Mutating a nanobody against a VRR-NUC domain-containing protein

The target is a VRR-NUC domain-containing protein from Aquaspirillaceae: MSTVIREGKLALHFAEGWQAVKWDEQAWYRDGNALGSRIKGMDVVALGPDGQHWWIELKDCLGYETENLPRLTAADPVQVQTANTWLKDNQLDQLVCAKRKKLFIGDELLEKLVGTVAGLAAAARQASQDARAQEVAAFATAPTPGCPWSIALLLGGESREFKRMAGRLKSKLDQRLHAFGVFCYVVNETVAAPQQPWTVERMAS

The starting nanobody, numbered sequentially along its chain, is: QVQLQESGGGLVQPGGSLRLSCAASGTDVSVYQMGWYRQAPGKERELVASILPRGSTYYAESVEGRFTISRDNVKNTLYLQMNSLKPEDTAMYYCRDFYHQSWGQGTQVTVSS

Predicted complex (target, then binder):
């Protein structure tokens, strides 16, 4: 049996033997005061038949390309830089700093990866005592030595320059995630990672 | 500590059947991904079958339709039912707990006329 994960207008079709869940919709993550209001999480976690993992962050950018462009650049906008210069000039920079409202997508992905590792480690610890934890505990093995672990940033939407942009973004993600020993990929509906065990379908508009 | 003890191997003629068992302790076969691997002499260890916590199963192409992975959550035991055995199925068979990265000692299966 194949697993299909739907997020908005995109459907992810996993190969046979794969099990995937929307992590941010799991009762363990979402319910109560355990995690969801305090810790960021990846959209999808998937576990393959040889113990391999794919974690997927999905950003459907179709129709919102202009709004998403600033998030694809690691440097702060000039306006944020100017505000911080003003704070320094007025001797307020020890108390206050200006920050962009939405993070660079690579920094956000790092936060979501770290939060997902923590949430799954907690689930593995509580699996014998909490049925919600038991439902997701198997996904906690991704950071285990020798376990193949891939991270995909799925940027839904058309782009004539996608491969160049994806290559630059992948370099920034690799730098941020190096310590985890993962491979990062930037993909869309038509450009897939090598040996990707899932496919993307854009459902009718 | 996780302990995995395989049993049920042996000598069988082509076309025969065997059922392997993997008794587990220190882990929970219902919570974690479990699998069977095999290693023939001079070859690398290969995945034969895998079962994920929500019941999804996987089989290597060489055994699909002939082998069935299952588990008994009460006995905390993993099984591999092997039917229509062929000489190329001859190998040491290992049980694996993917969460703890634990392996059993193996049980020998020999298929020969």
């Amino acid at each position: 049996m194949s697993t299909v994960i739907r997020e908005g207008k995109l459907a992810l079709h996993f190969a046979e033997g794969w099990q995937a869940v929307k992590w941010d919709e799991q009762a363990w993550y979402r319910d109560g005061n355990a995690l969801g209001s305090r810790i960021k999480g990846m959209d999808v976690v998937a576990l393959g038949p040889d113990g391999q993992h794919w974690w997927i962050e999905l950003k459907d950018c179709l129709g919102y390309e202009t709004e998403n462009l600033p998030r694809l650049t690691a440097a702060d906008p000039v306006q944020v830089q100017t505000a911080n210069t003003w704070l320094k000039d007025n001797q307020l920079d020890q108390l206050v700093c200006a920050k962009r409202k939405k993070l660079f997508i690579g920094d956000e992905l790092l936060e979501k990866l770290v939060g997902t590792v923590a949430g799954l480690a907690a689930a593995a610890r509580q699996a014998s005592q909490d049925a919600r934890a038991q439902e997701v505990a198997a996904f906690a093995t991704a950071p285990t030595p020798g376990c193949p672990w891939s991270i995909a940033l799925l940027l839904g939407g058309e782009s004539r320059e996608f491969k160049r942009m994806a290559g630059r973004l992948k370099s920034k993600l690799d730098q941020r995630l190096h310590a985890f020993g993962v491979f990062c990929y930037v993909v869309n509906e038509t450009v897939a990672a090598p040996q990707q065990p899932w496919t993307v379908e854009r459902m009718a508009s | 500590q996780v302990q995995l003890q395989e049993s049920g191997g042996g000598l069988v003629q082509p076309g025969g059947s065997l059922r392997l068992s993997c008794a587990a302790s220190g882990t929970d076969v219902s919570v974690y991904q479990m699998g069977w691997y095999r290693q023939a002499p001079g070859k690398e260890r290969e995945l034969v079958a895998s079962i994920l916590p929500r019941g999804s199963t996987y089989y290597a192409e060489s055994v699909e339709g002939r082998f069935t992975i299952s588990r008994d959550n009460v006995k905390n035991t993993l099984y591999l039912q092997m039917n229509s055995l062929k000489p190329e199925d001859t190998a040491m068979y290992y049980c694996r707990d993917f969460y703890h990265q634990s392996w059993g000692q193996g049980t020998q299966v020999t298929v020969s006329s």

All structures and binding outcomes here are computed predictions, not measurements.

Round 1 makes the nanobody mutations Y32F, Q33M and Y58W. In CDR1, Y32 grazes target A124 and A137, while Q33 contacts target L47 and hydrogen-bonds to the backbone of G48 and P49. In CDR2, Y58 rests on target G17 and P49. How does the variant compare with the start?

Result: It outperforms the start in silico and becomes the parent. F32 settles against target A124 and A137, M33 meets G51, and W58 covers P49 and D50. Nanobody S56 gains a hydrogen bond to the target's G17 backbone, while Y37 loses one to D50. Less polar side chains may suit these alanine, glycine and proline surfaces, though no single mutation can be credited.

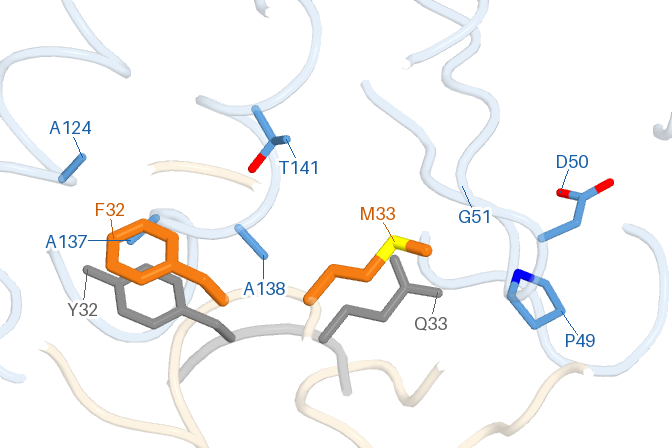
Q33M and Y32F near target G51, A124 and A137, with old side chains gray, new ones orange and target residues blue. The close-ups each come from a single predicted structure, whose polar contacts are dashed; only those that persist from model to model count as bonds in the text.

Round 2 tries S30D, S50D and S56D. S30 skims target Q134, and the CDR2 serines S50 and S56 hydrogen-bond to the target backbone at P49 and G17, respectively. What do three aspartates do?

Result: The variant underperforms badly in silico, with no reliable pose. Aspartate cannot donate a hydrogen bond as serine does, and acidic target D50 lies nearby, which may explain the loss.

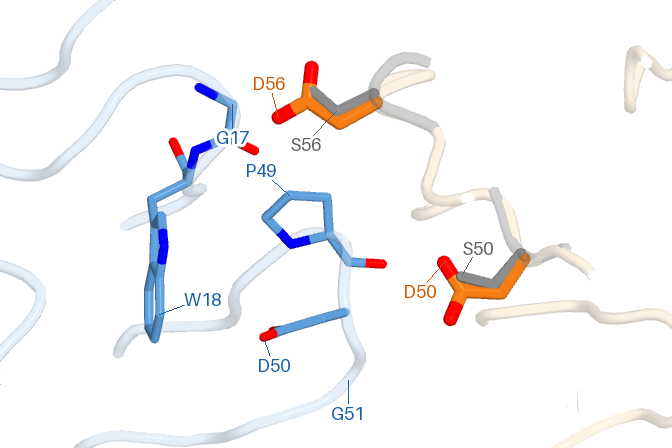
S56D and S50D, overlaid on the parent's pose, near target G17, P49 and D50.

Round 3 pairs T57E with Y99M. T57 only brushes target P49, while Y99, in CDR3, lies against target A124 and A140. How does this pair fare?

Result: This is a much poorer predicted binder. E57 still brushes P49, and M99 keeps both alanine contacts and adds target T141, so the contacts do not explain the drop.

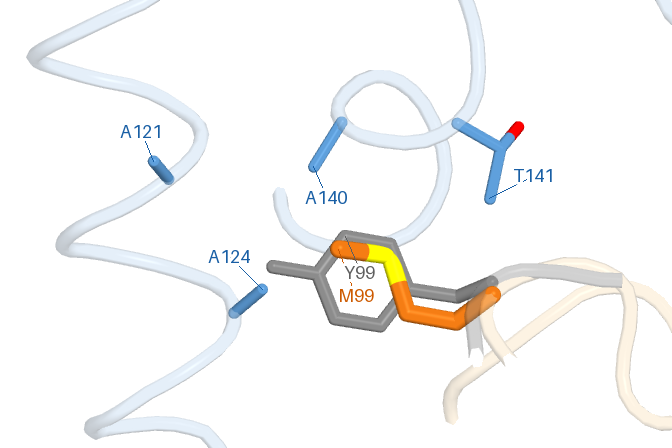
Y99M beside target A124, A140 and T141.

Round 4 combines D28E and F32L in CDR1. D28 has no lasting contact with the target, and F32 sits on target A124 and A137. What follows from keeping one acidic and the other hydrophobic?

Result: In silico, the variant greatly underperforms the parent and finds no dependable pose. Leucine may cover the alanines less well than a flat ring, though D28E could contribute.

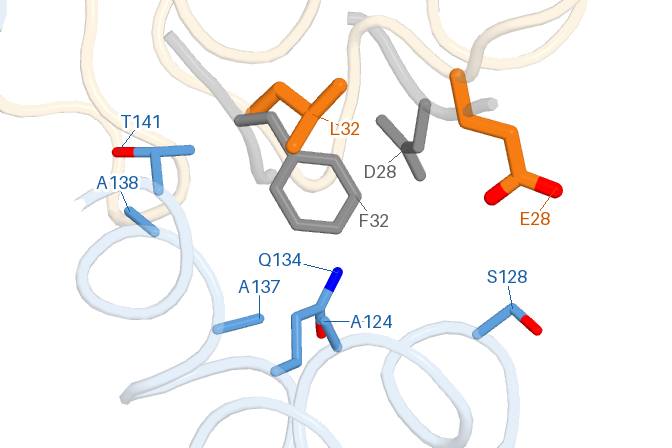
F32L and D28E with target A124, Q134 and A137.

Round 5 introduces F32P, S50P and P53V. F32 contacts target A124 and A137, S50 bonds to the target's P49 backbone, and P53, in CDR2, rests on target A138. What is the effect of rearranging prolines?

Result: A far poorer predicted binder emerges, its placement uncertain. A ring and a hydroxyl are gone, and proline's backbone constraints could reshape both loops.

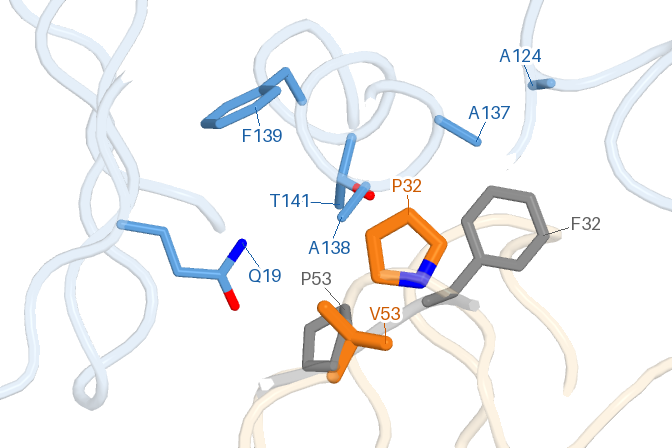
F32P and P53V, overlaid on the parent's pose, near target A124, A137 and A138.

Round 6 tests F32Y, L52I and R54F. F32 touches target A124 and A137, and L52 lies across target Q19, L47, G48 and P49. R54 contacts target Q19 and forms a backbone hydrogen bond with it. How does this set compare?

Result: It underperforms by a wide margin in silico, without a trustworthy pose. Possible causes include the restored hydroxyl beside the alanines, isoleucine's different branching, and the loss of a positive charge near target E135.

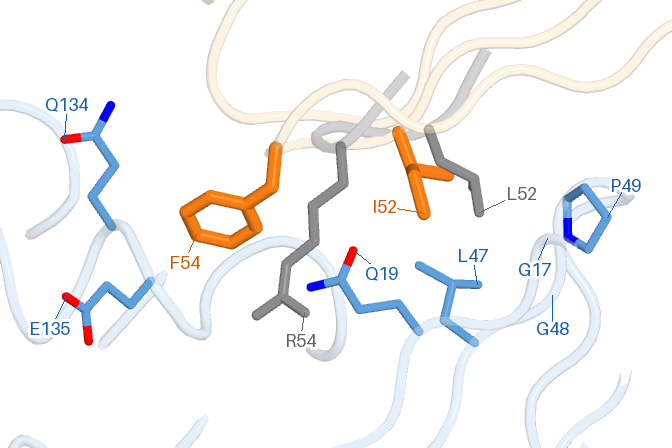
L52I and R54F near target Q19, L47, P49 and E135.

Round 7 makes M33S and W58H. M33 meets target G51, and W58 spans target P49 and D50. What happens with smaller, more polar side chains?

Result: The design is a much poorer predicted binder, and its pose is unresolved. Both mutations remove nonpolar surface that probably helps cover this target loop.

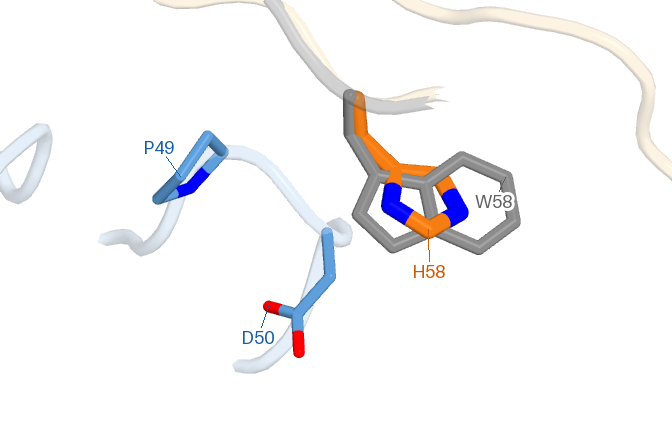
W58H, overlaid on the parent's pose, beside target P49 and D50.

Round 8 joins W58N to Y99L. W58 lies on target P49 and D50, and Y99 on target A124 and A140. How does replacing these two aromatics turn out?

Result: The variant heavily underperforms in silico, and no clear pose emerges. Asparagine lacks a ring to lay against the target's proline, a plausible cost that cannot be separated from Y99L.

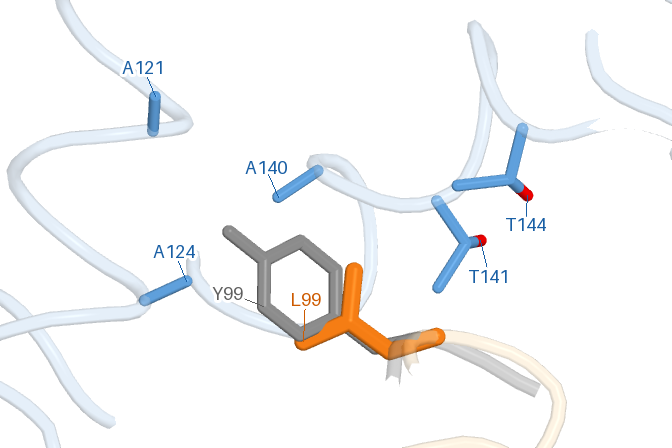
Y99L near target A124, A140 and T141.

Round 9 brings D28S, R54T and Y99F. D28 makes no persistent contact, R54 touches and hydrogen-bonds to target Q19, and Y99 contacts target A124 and A140. Where does this variant land?

Result: It is a far poorer predicted binder with no settled pose. Losing arginine's reach and charge may matter, but the contacts single out no cause.

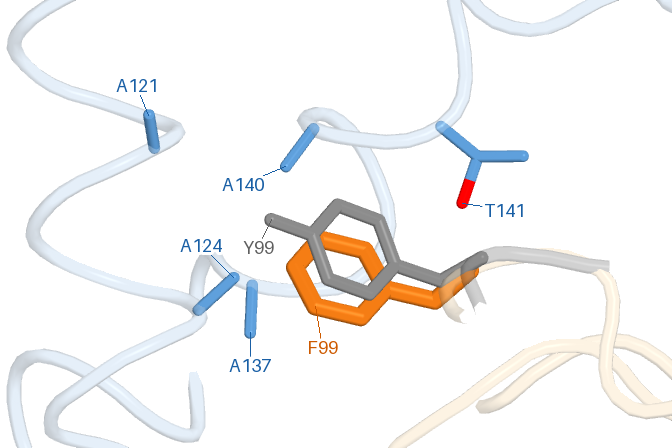
Y99F, overlaid on the parent's pose, near target A124 and A140.

Round 10 applies L52F, S56A and Y99S. L52 contacts target Q19, L47, G48 and P49, S56 hydrogen-bonds to the target's G17 backbone, and Y99 rests on target A124 and A140. What comes of enlarging one side chain and trimming two?

Result: This better predicted binder becomes the parent, with all three mutations kept. F52 lies on target Q19, L47 and P49, A56 grazes Q19, and S99 grazes T141 and T144. CDR1 contacts shift too: V31 moves to target A127, F32 trades A137 for T141, and M33 trades G51 for L47. The ring at 52 may suit the leucine and proline surface, and a small residue at 99 may give F32 room.

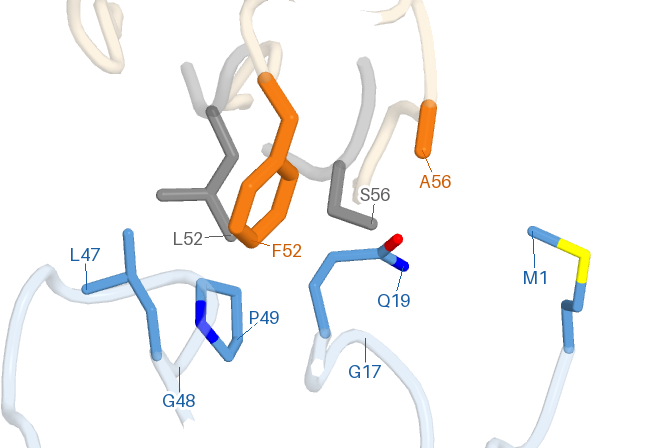
L52F and S56A near target G17, Q19, L47 and P49.

Round 11 tries F32V, S50G and R96E. F32 now sits on target A124 and T141, S50 bonds to the target's P49 backbone, and R96, in CDR3, has no stable contact. How does the variant measure up?

Result: It severely underperforms in silico and cannot be placed reliably. Valine has less reach and glycine has no hydroxyl. E96 might also repel target D50, with which R96 forms a salt bridge in the starting design.

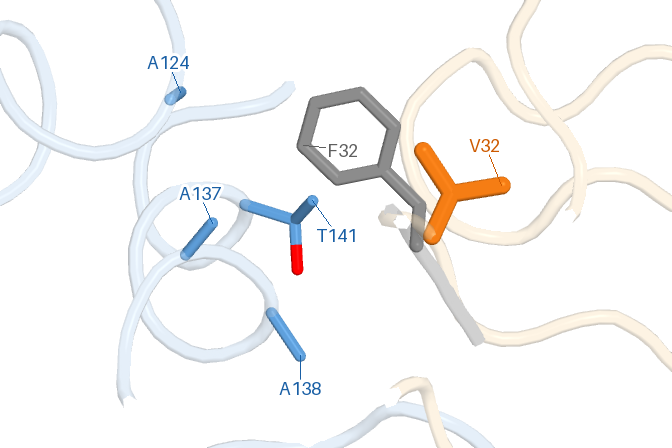
F32V, overlaid on the parent's pose, near target A124 and T141.

Round 12 combines F32I, A56Y and W58N. F32 contacts target A124 and T141, A56 skims target Q19, and W58 rests on target P49. What does redistributing the rings do?

Result: The outcome is a much poorer predicted binder with an uncertain pose. Two established ring contacts are given up, and tyrosine may be too bulky at 56.

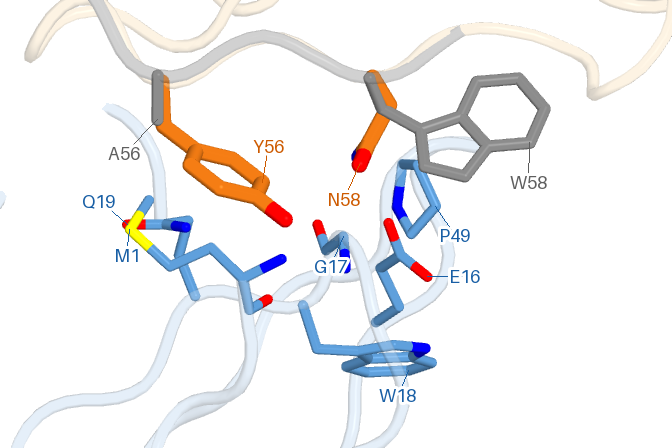
W58N and A56Y, overlaid on the parent's pose, near target G17, Q19 and P49.

Round 13 makes S30Q, S50K and F52Y. S30 brushes target Q134, S50 bonds to the target's P49 backbone, and F52 covers target Q19, L47 and P49. How do these larger side chains fare?

Result: They leave the design underperforming sharply in silico, with no credible pose. Lysine could in principle pair with target D50, but may not fit in serine's place. The hydroxyl added at 52 may also suit its nonpolar neighbors poorly.

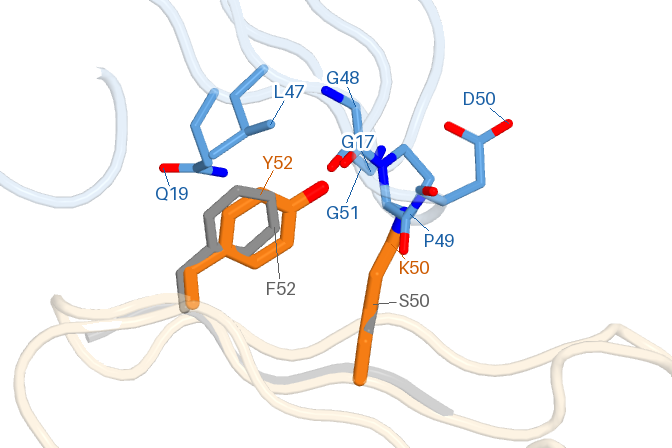
F52Y and S50K, overlaid on the parent's pose, near target L47, P49 and D50.

Round 14 pairs V31I with H100R. V31, in CDR1, rests on target A127, and H100, in CDR3, grazes target T144. What is the effect?

Result: The variant outperforms the parent in silico and replaces it. I31 stays on A127, while R100 makes no lasting contact. Neighboring Q101 gains a hydrogen bond to target T144 and a contact with C147, and the nanobody's framework L47 regains target P49. The benefit may be indirect, through a repositioned CDR3, or may reflect isoleucine's extra nonpolar surface.

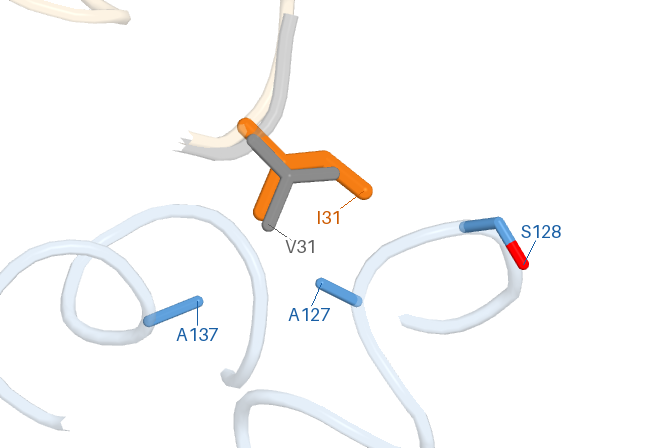
V31I near target A127, S128 and A137.

Round 15 tests S30T, S50G and P53S. S30 skims target Q134, S50 bonds to the target's P49 backbone, and P53 lies on target A138. How does this combination compare?

Result: It is a far poorer predicted binder and lacks a reliable pose. Glycine and serine may loosen CDR2 while sacrificing a hydrogen bond and a nonpolar contact.

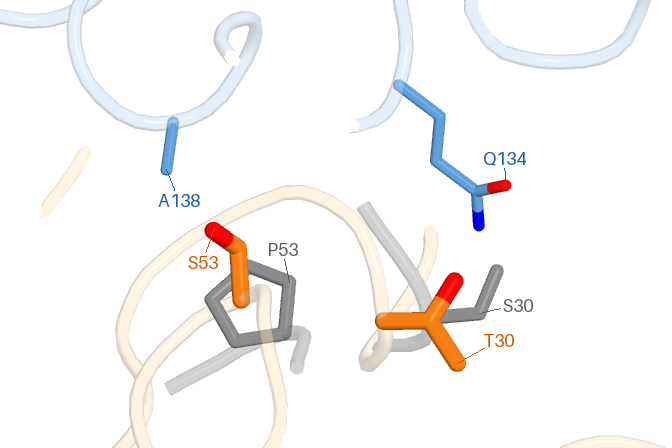
P53S and S30T, overlaid on the parent's pose, near target Q134 and A138.

The best design overall comes from round 14 and carries V31I, Y32F, Q33M, L52F, S56A, Y58W, Y99S and H100R. It is a far better predicted binder than the start, with a confidently modelled interface.

Its sequence is: QVQLQESGGGLVQPGGSLRLSCAASGTDVSIFMMGWYRQAPGKERELVASIFPRGATWYAESVEGRFTISRDNVKNTLYLQMNSLKPEDTAMYYCRDFSRQSWGQGTQVTVSS

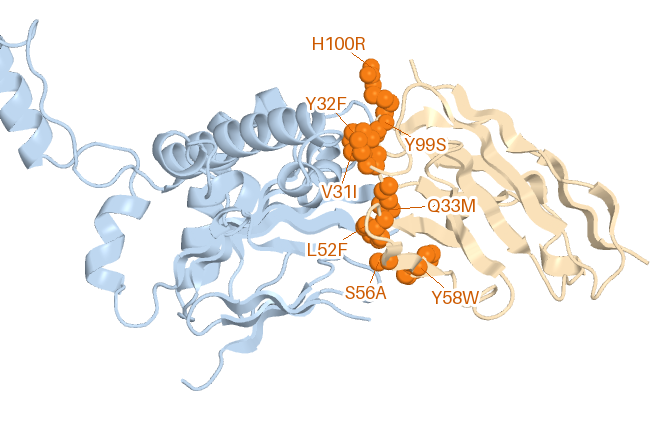
The final complex, with the target pale blue, the nanobody pale orange and side chains that differ from the start as orange spheres.

The predictions favor nonpolar cover for two target surfaces. Around target L47 and P49, that means M33, framework L47 and aromatic rings at 52 and 58, with F98 against target D50 and G51. On the helical surface formed by target A124, A127, A138 and T141, it means I31, F32 and P53. Polar anchors complete the interface: S50 bonds to the target's P49 backbone, R54 forms a salt bridge with target E135, and Q101 bonds to target T144. Small residues are accommodated at 56 and 99.

The predictions disfavor variants that replace F32, S50, P53 or R54, shrink W58, or add acidic side chains near target D50. Because every round changes several residues together, these preferences are inferences from combinations.